Student: A lysine on a helix, with a glutamate beside it, marks this site on an AraC/XylS-type helix-turn-helix protein from Pedobacter. The binder is a nanobody, numbered sequentially rather than by an antibody scheme.

The target is: MFLDSQIEALIISHFDETELPSDLRVIQKLEQLLKGHFKTHKKLEFYSESIGVSLRRLNAICINHLQKSLYELIQEQRLNESLKLLKFTELSVKEIAYYLEFSGPPYFVRYFKKKTGQTPRQYRIKTKEL

The starting design is: QVQLQESGGGLVQPGGSLRLSCAASGRSFSGDSMSWFRQAPGKEREFVAVAGHYGGSTFYADSVQGRFTVSRDDAKNTVYLQMNSLKPEDTAVYYCAIDDDSDDEDDYSYWGQGTQVTVSA

The predicted pose of the binder on its target:
């Protein structure tokens, strides 16, 4: 389940509450920050400072409610963006790696293959077939 | 023999503008992407902008979006970077790079020598 769907389901489960629990408000803020800043603000402290909680507490909230560390959530957002860039743009694999601020093309290709089971080039070819 | 030569750097005040050029020689690069990177002292090289090959899209780092414009003149084998509303944090050596797309896991095939841009009051 992608981050957006996980967070949406969690918020819906508390729909009838008069006030969203504080942990869910933290998760909502985190989702907004990840969508807006995933490639330029990869330092974990940026997120904790922007939300106004300790990094330890933020990471605990992510694990408790989303079963993923903050670092894993950031990496998942970068992966999701790479899928969009492969599908909707003509950027080369190298360009995507640098645009999303991976440490370089070799790391990006191996990470992408580990997470999706195929290389970025293979994914692009597959998404353009009928 | 392929060579990339950047030019147009210099000292400029905050809010000012510069236009960088990168002239490539040795062969035509109209079929290749042409990119700009920069490296500030003590920092890692970072992506700035890319001009895709003929008919391709341009893309920008968030830090320069709306202020910088990349363009290319394939007849002159040259890529340009128009830099407006310059800030002190734009101070860096600017490099052009060309990817011949031969291997996804390799770094860029061609790099220029760099041109210094300094933004200070």
């Amino acid at each position: 389940m992608f981050l957006d769907s996980q967070i949406e389901a969690l918020i819906i489960s508390h729909f009838d509450e008069t006030e969203l629990p504080s942990d869910l408000r933290v998760i909502q803020k985190l989702e907004q920050l990840l969508k807006g800043h995933f490639k330029t603000h990869k330092k974990l402290e940026f997120y904790s400072e922007s939300i106004g909680v300790s990094l330890r507490r933020l990471n605990a909230i992510c694990i408790n409610h989303l079963q993923k560390s903050l670092y894993e959530l950031i990496q998942e957002q970068r992966l999701n963006e790479s899928l969009k860039l492969l599908k909707f743009t003509e950027l080369s694999v190298k360009e995507i790696a640098y645009y999303l601020e991976f440490s370089g093309p070799p790391y990006f290709v191996r990470y992408f293959k580990k997470k999706t089971g195929q290389t970025p080039r293979q994914y692009r070819i597959k998404t353009k077939e009928l | 023999q392929v060579q990339l030569q950047e030019s147009g750097g210099g000292l400029v005040q905050p809010g000012g503008s510069l236009r960088l050029s990168c002239a490539a020689s040795g062969r035509s690069f109209s079929g290749d992407s042409m990119s700009w990177f920069r490296q500030a002292p003590g920092k890692e090289r970072e992506f700035v902008a890319v001009a895709g090959h003929y008919g391709g899209s341009t893309f920008y780092a968030d830090s320069v979006q709306g202020r910088f414009t990349v363009s290319r003149d394939d007849a002159k084998n040259t890529v340009y970077l128009q830099m407006n509303s310059l800030k002190p944090e734009d101070t860096a050596v600017y490099y052009c790079a060309i990817d011949d797309d031969s291997d996804d896991e390799d770094d860029y095939s061609y790099w220029g020598q760099g041109t210094q841009v300094t933004v200070s009051a």

Tutor: Every structure and binding change here is a computational prediction, not an observation. Each design is compared with its parent, the best design so far.

Student: Is this binder improved by G52L?

Tutor: It appears so, and this becomes the parent. In CDR2, Gly52 has no steady contact, whereas Leu52 rests against target Glu90, and neighbouring binder His53 gains a hydrogen bond to that glutamate. Leucine probably fills space that glycine leaves empty.

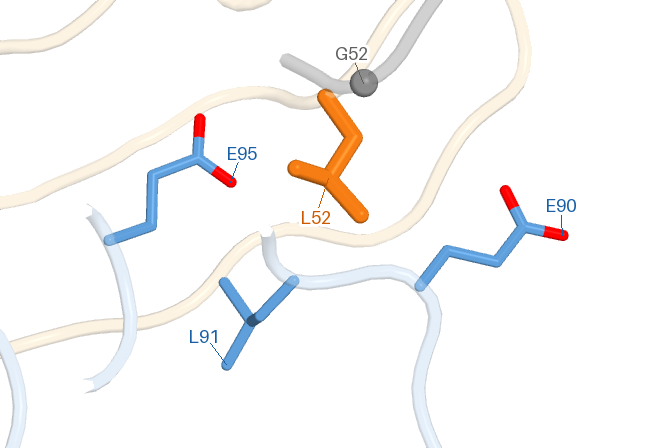
G52L near target Glu90, Leu91 and Glu95, with the old side chain gray, the new orange and the target blue. Each close-up shows one of several predicted models, with close polar atoms joined by dashes; some don't hold up in repeat predictions, and the text doesn't count them.

Student: Are S33A and F59W tolerated without loss of affinity?

Tutor: No, predicted affinity falls sharply, and no reliable pose emerges. The parent's Ser33 hydrogen-bonds to target Glu95, while its Phe59 lies against target Thr89, Leu91 and Tyr99. Alanine lacks the hydroxyl and tryptophan may be too bulky, so either could be responsible.

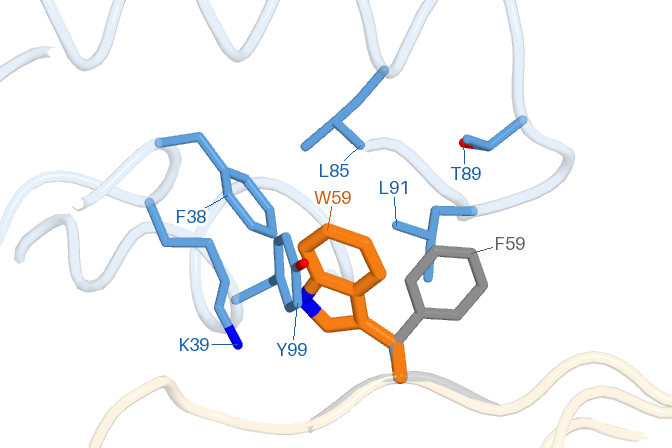
F59W overlaid on the parent's pose, near target Thr89, Leu91 and Tyr99.

Student: Before I order D103W with E105L, does the pair hurt binding?

Tutor: Yes, predicted binding suffers badly. In the parent's CDR3, the Asp103 backbone hydrogen-bonds to target Lys94, and Glu105 touches target Pro106 and Val109. The new design cannot be placed confidently, but losing two acids near target Lys94 and Arg121 may be costly.

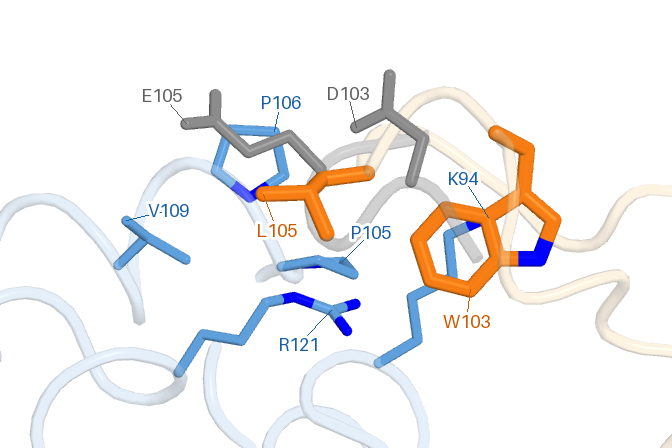
D103W and E105L near target Lys94, Pro106, Val109 and Arg121.

Student: Does binding survive S35I and Y108V intact?

Tutor: No, it is predicted to weaken greatly, leaving the pose uncertain. Binder Ser35 only grazes target Glu95, while binder Tyr108 lies against target Lys94 and Tyr98. Valine may lack the ring's reach, or isoleucine may crowd its surroundings.

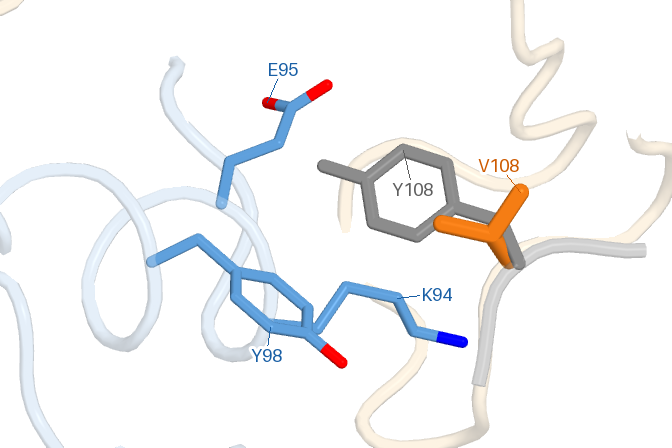
Y108V overlaid on the parent's pose, near target Lys94, Glu95 and Tyr98.

Student: Would the binder bind better or worse after F59P and D103V?

Tutor: Much worse, by prediction, with no dependable pose. Proline removes the ring covering target Thr89, Leu91 and Tyr99 and could distort the strand. Valine replaces an acid whose backbone bonds to target Lys94. Their effects cannot be separated.

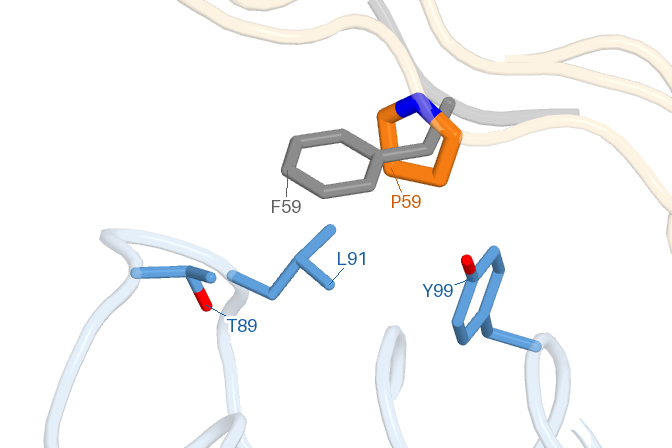
F59P overlaid on the parent's pose, near target Thr89, Leu91 and Tyr99.

Student: Is the binder improved by E105D with D106Y?

Tutor: It appears so, and both carry forward. Binder Tyr106 gives up the aspartate's backbone bond to target Lys94 and covers target Pro105, Pro106 and Val109, roughly where binder Glu105 sits in the parent. The shorter Asp105 meets target Val93, bonds backbone to backbone with Lys94 and forms a salt bridge with Arg121. Binder Asp103 also replaces Asp104 in pairing with that arginine. The loop seems better sorted, with a ring on nonpolar surface and acids near positive charge.

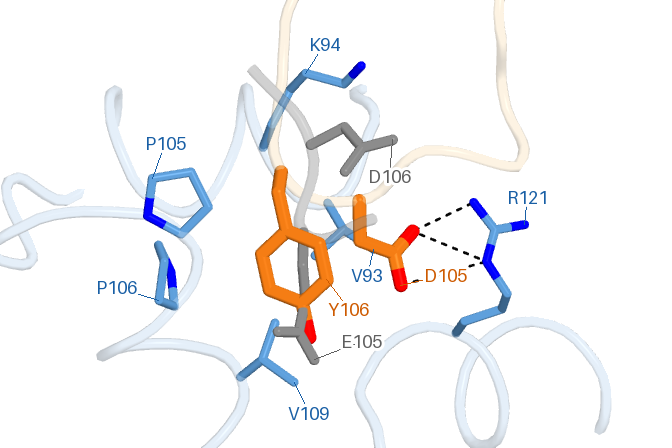
E105D and D106Y, with the parent overlaid on the new pose, near target Val93, Pro106 and Arg121.

Student: Are D104N and Y108F tolerated without loss of affinity?

Tutor: Yes, predicted affinity even improves, making this the parent. Binder Asn104 keeps the aspartate's backbone bond to target Lys94. Binder Phe108 retains contact with target Lys94 and Tyr98 and adds Glu95. Some CDR3 hydrogen bonds disappear, so the contacts only partly explain the gain, and neither substitution earns sole credit.

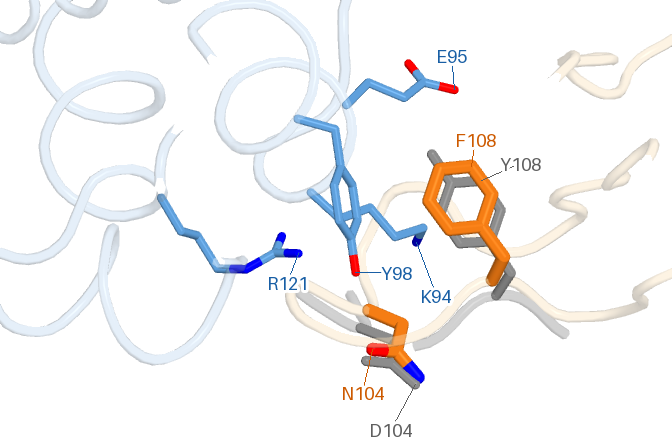
D104N and Y108F near target Lys94, Glu95, Tyr98 and Arg121.

Student: Before L52Q and D105E go on the order sheet, do they hurt binding?

Tutor: Yes, modelled binding suffers. Binder Gln52 stays against target Glu90, adding a bond to its backbone and contact with Leu91. Binder Glu105, however, trades the salt bridge with target Arg121 for a bond to its backbone, a loss that may outweigh those gains.

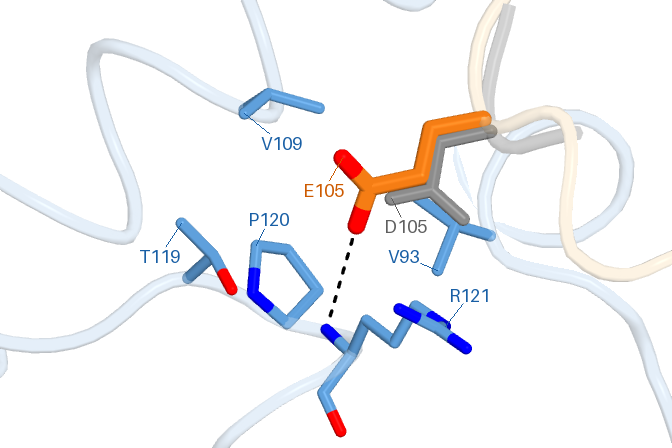
D105E near target Val93, Val109 and Arg121.

Student: Does binding survive Y106F with F108E intact?

Tutor: No, computed binding weakens greatly and the pose changes. Binder Glu108 keeps none of the ring's steady contacts with target Lys94, Glu95 and Tyr98, perhaps because Glu95 repels it. Binder Phe106 leaves target Pro106 and Val109 for Val93 and Lys94.

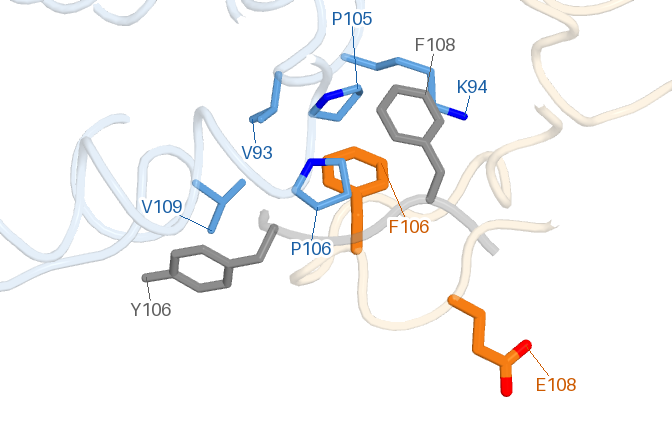
Y106F and F108E, with the parent overlaid on the new pose, near target Val93, Lys94 and Pro105.

Student: Would it bind better or worse after L52V and D105I?

Tutor: Worse, the predictions say. Binder Val52 still touches target Glu90, but Ile105 leaves target Val93 and Arg121 for Pro106 and Val109. The missing salt bridge is a plausible cause, though valine may contribute.

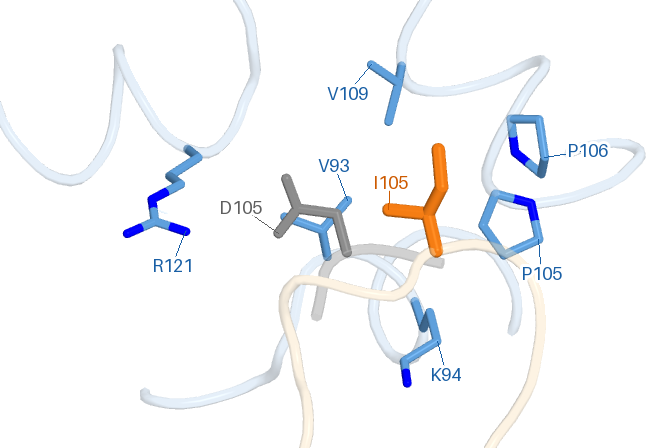
D105I near target Val93, Pro106, Val109 and Arg121.

Student: Is the binder improved by N104Q with D105E?

Tutor: It appears not; predicted binding worsens greatly, without a trustworthy pose. Both side chains grow by one carbon, which may upset the loop's backbone bond to target Lys94 and its salt bridge with target Arg121.

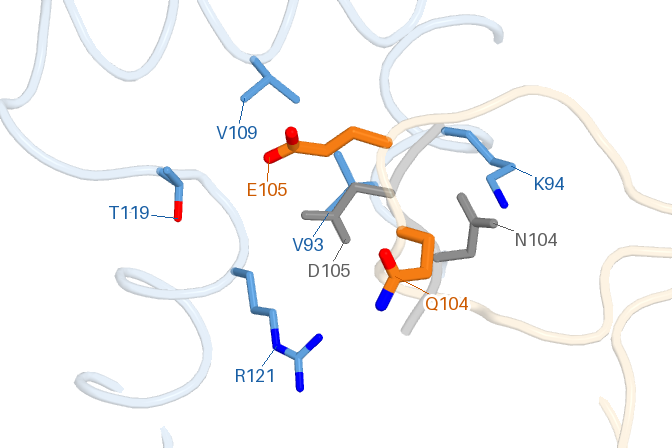
N104Q and D105E near target Val93, Lys94 and Arg121.

Student: Are D105E and F108D tolerated without loss of affinity?

Tutor: No, much of the predicted affinity is lost. Binder Glu105 leaves target Val93 and Arg121 for Val109, and Asp108, lacking the ring, merely brushes target Lys94. The pose shifts, and binder Ser33 loses its bond to target Glu95.

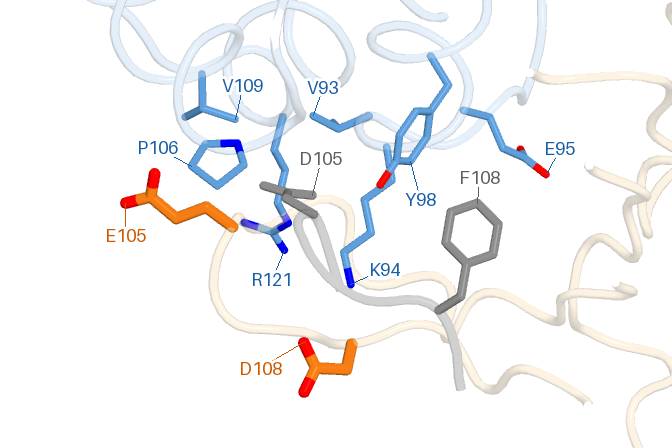
D105E and F108D near target Lys94, Tyr98, Val109 and Arg121.

Student: Before I order F59I with S102P, does the pair hurt binding?

Tutor: Yes, severely in the prediction. Binder Ile59 keeps target Leu91 and Tyr99 but loses Thr89, and binder Leu52 slips off target Glu90. Binder Pro102, like the serine, hardly meets the target, though it could restrict the loop's shape.

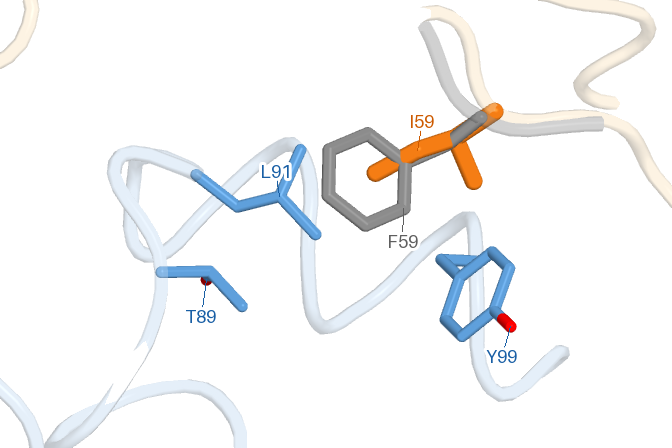
F59I near target Thr89, Leu91 and Tyr99.

Student: Does binding survive S35K and Y106N intact?

Tutor: No, it is expected to weaken sharply, and no clear pose emerges. Asparagine removes the ring from target Pro105, Pro106 and Val109. Lysine might complement target Glu95 in charge, yet may not fit a serine's space.

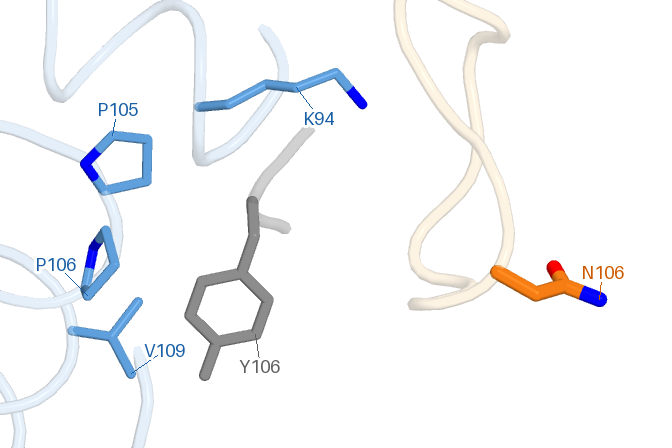
Y106N overlaid on the parent's pose, near target Pro105, Pro106 and Val109.

Student: Would it bind better or worse after S33D?

Tutor: Far worse, by prediction. In CDR1, Ser33 hydrogen-bonds to target Glu95, so aspartate would put one acid against another. Repulsion is likely, although there is no reliable pose to show it.

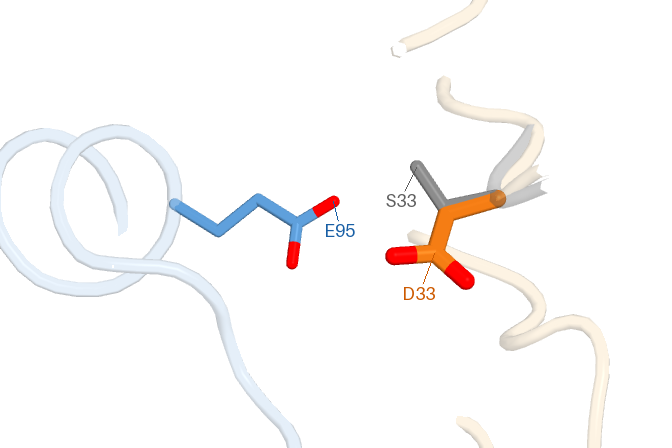
S33D overlaid on the parent's pose, near target Glu95.

Student: Is the binder improved by Y106D with F108Y?

Tutor: It appears not; these reversions greatly worsen predicted binding. Binder Asp106 regains its backbone bond to target Lys94 but abandons Pro105, Pro106 and Val109, while binder Tyr108 loses target Glu95. The restored polar contact apparently cannot replace that packing.

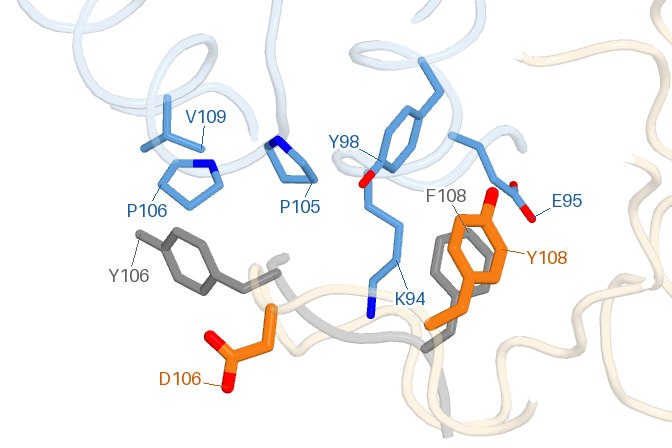
Y106D and F108Y near target Lys94, Glu95, Pro106 and Val109.

Student: Is Y106F alone tolerated without loss of affinity?

Tutor: No, predicted affinity drops. Both rings cover target Pro105, Pro106 and Val109, so their contacts do not explain the hydroxyl's value. Binder Asp105 loses packing against target Arg121, suggesting an indirect effect.

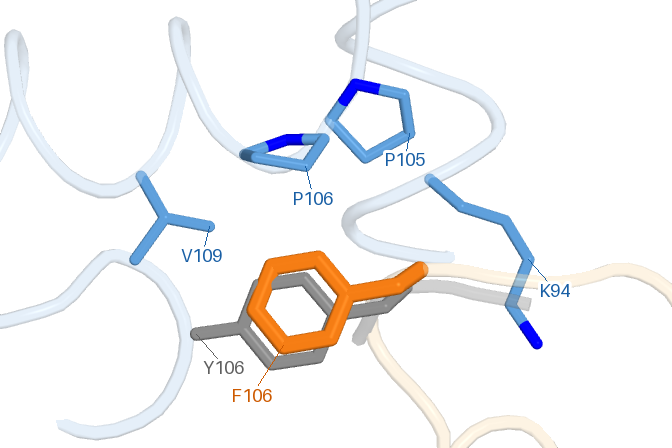
Y106F near target Pro105, Pro106 and Val109.

Student: Which design comes out best?

Tutor: The one carrying G52L, D104N, E105D, D106Y and Y108F. It is predicted to bind far better than the start, with moderate confidence in its interface.

Its sequence is: QVQLQESGGGLVQPGGSLRLSCAASGRSFSGDSMSWFRQAPGKEREFVAVALHYGGSTFYADSVQGRFTVSRDDAKNTVYLQMNSLKPEDTAVYYCAIDDDSDNDYDFSYWGQGTQVTVSA

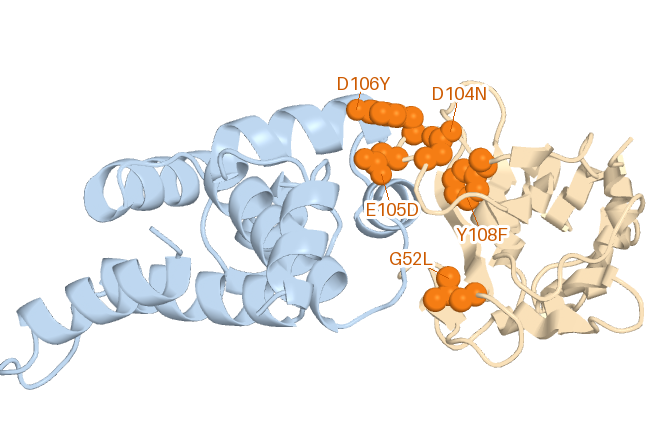
The final complex, with the target pale blue, the binder pale orange and the substituted side chains as orange spheres.

Student: What does this target want from a binder?

Tutor: The predictions favor acids facing its positive charges: binder Asp99 at target Lys94, Asp103 and Asp105 at target Arg121, and Asp62 at target Lys39. The CDR3 backbone, including Asn104, also holds Lys94.

They favor rings on its nonpolar surfaces: binder Tyr106 over the target's prolines, Phe108 against target Lys94 and Tyr98, and Phe59 across target Thr89, Leu91 and Tyr99. Framework Phe37 and Phe47 also meet target Tyr98. Binder Leu52 suits target Glu90, and the small, neutral Ser33 suits target Glu95.

On the binder, they disfavor aspartate at 33 and removing the hydroxyl at 106. Designs that replace Phe59 or Asp105, enlarge Ser35 or lose the ring at 108 also fare worse, though that evidence comes only from paired substitutions.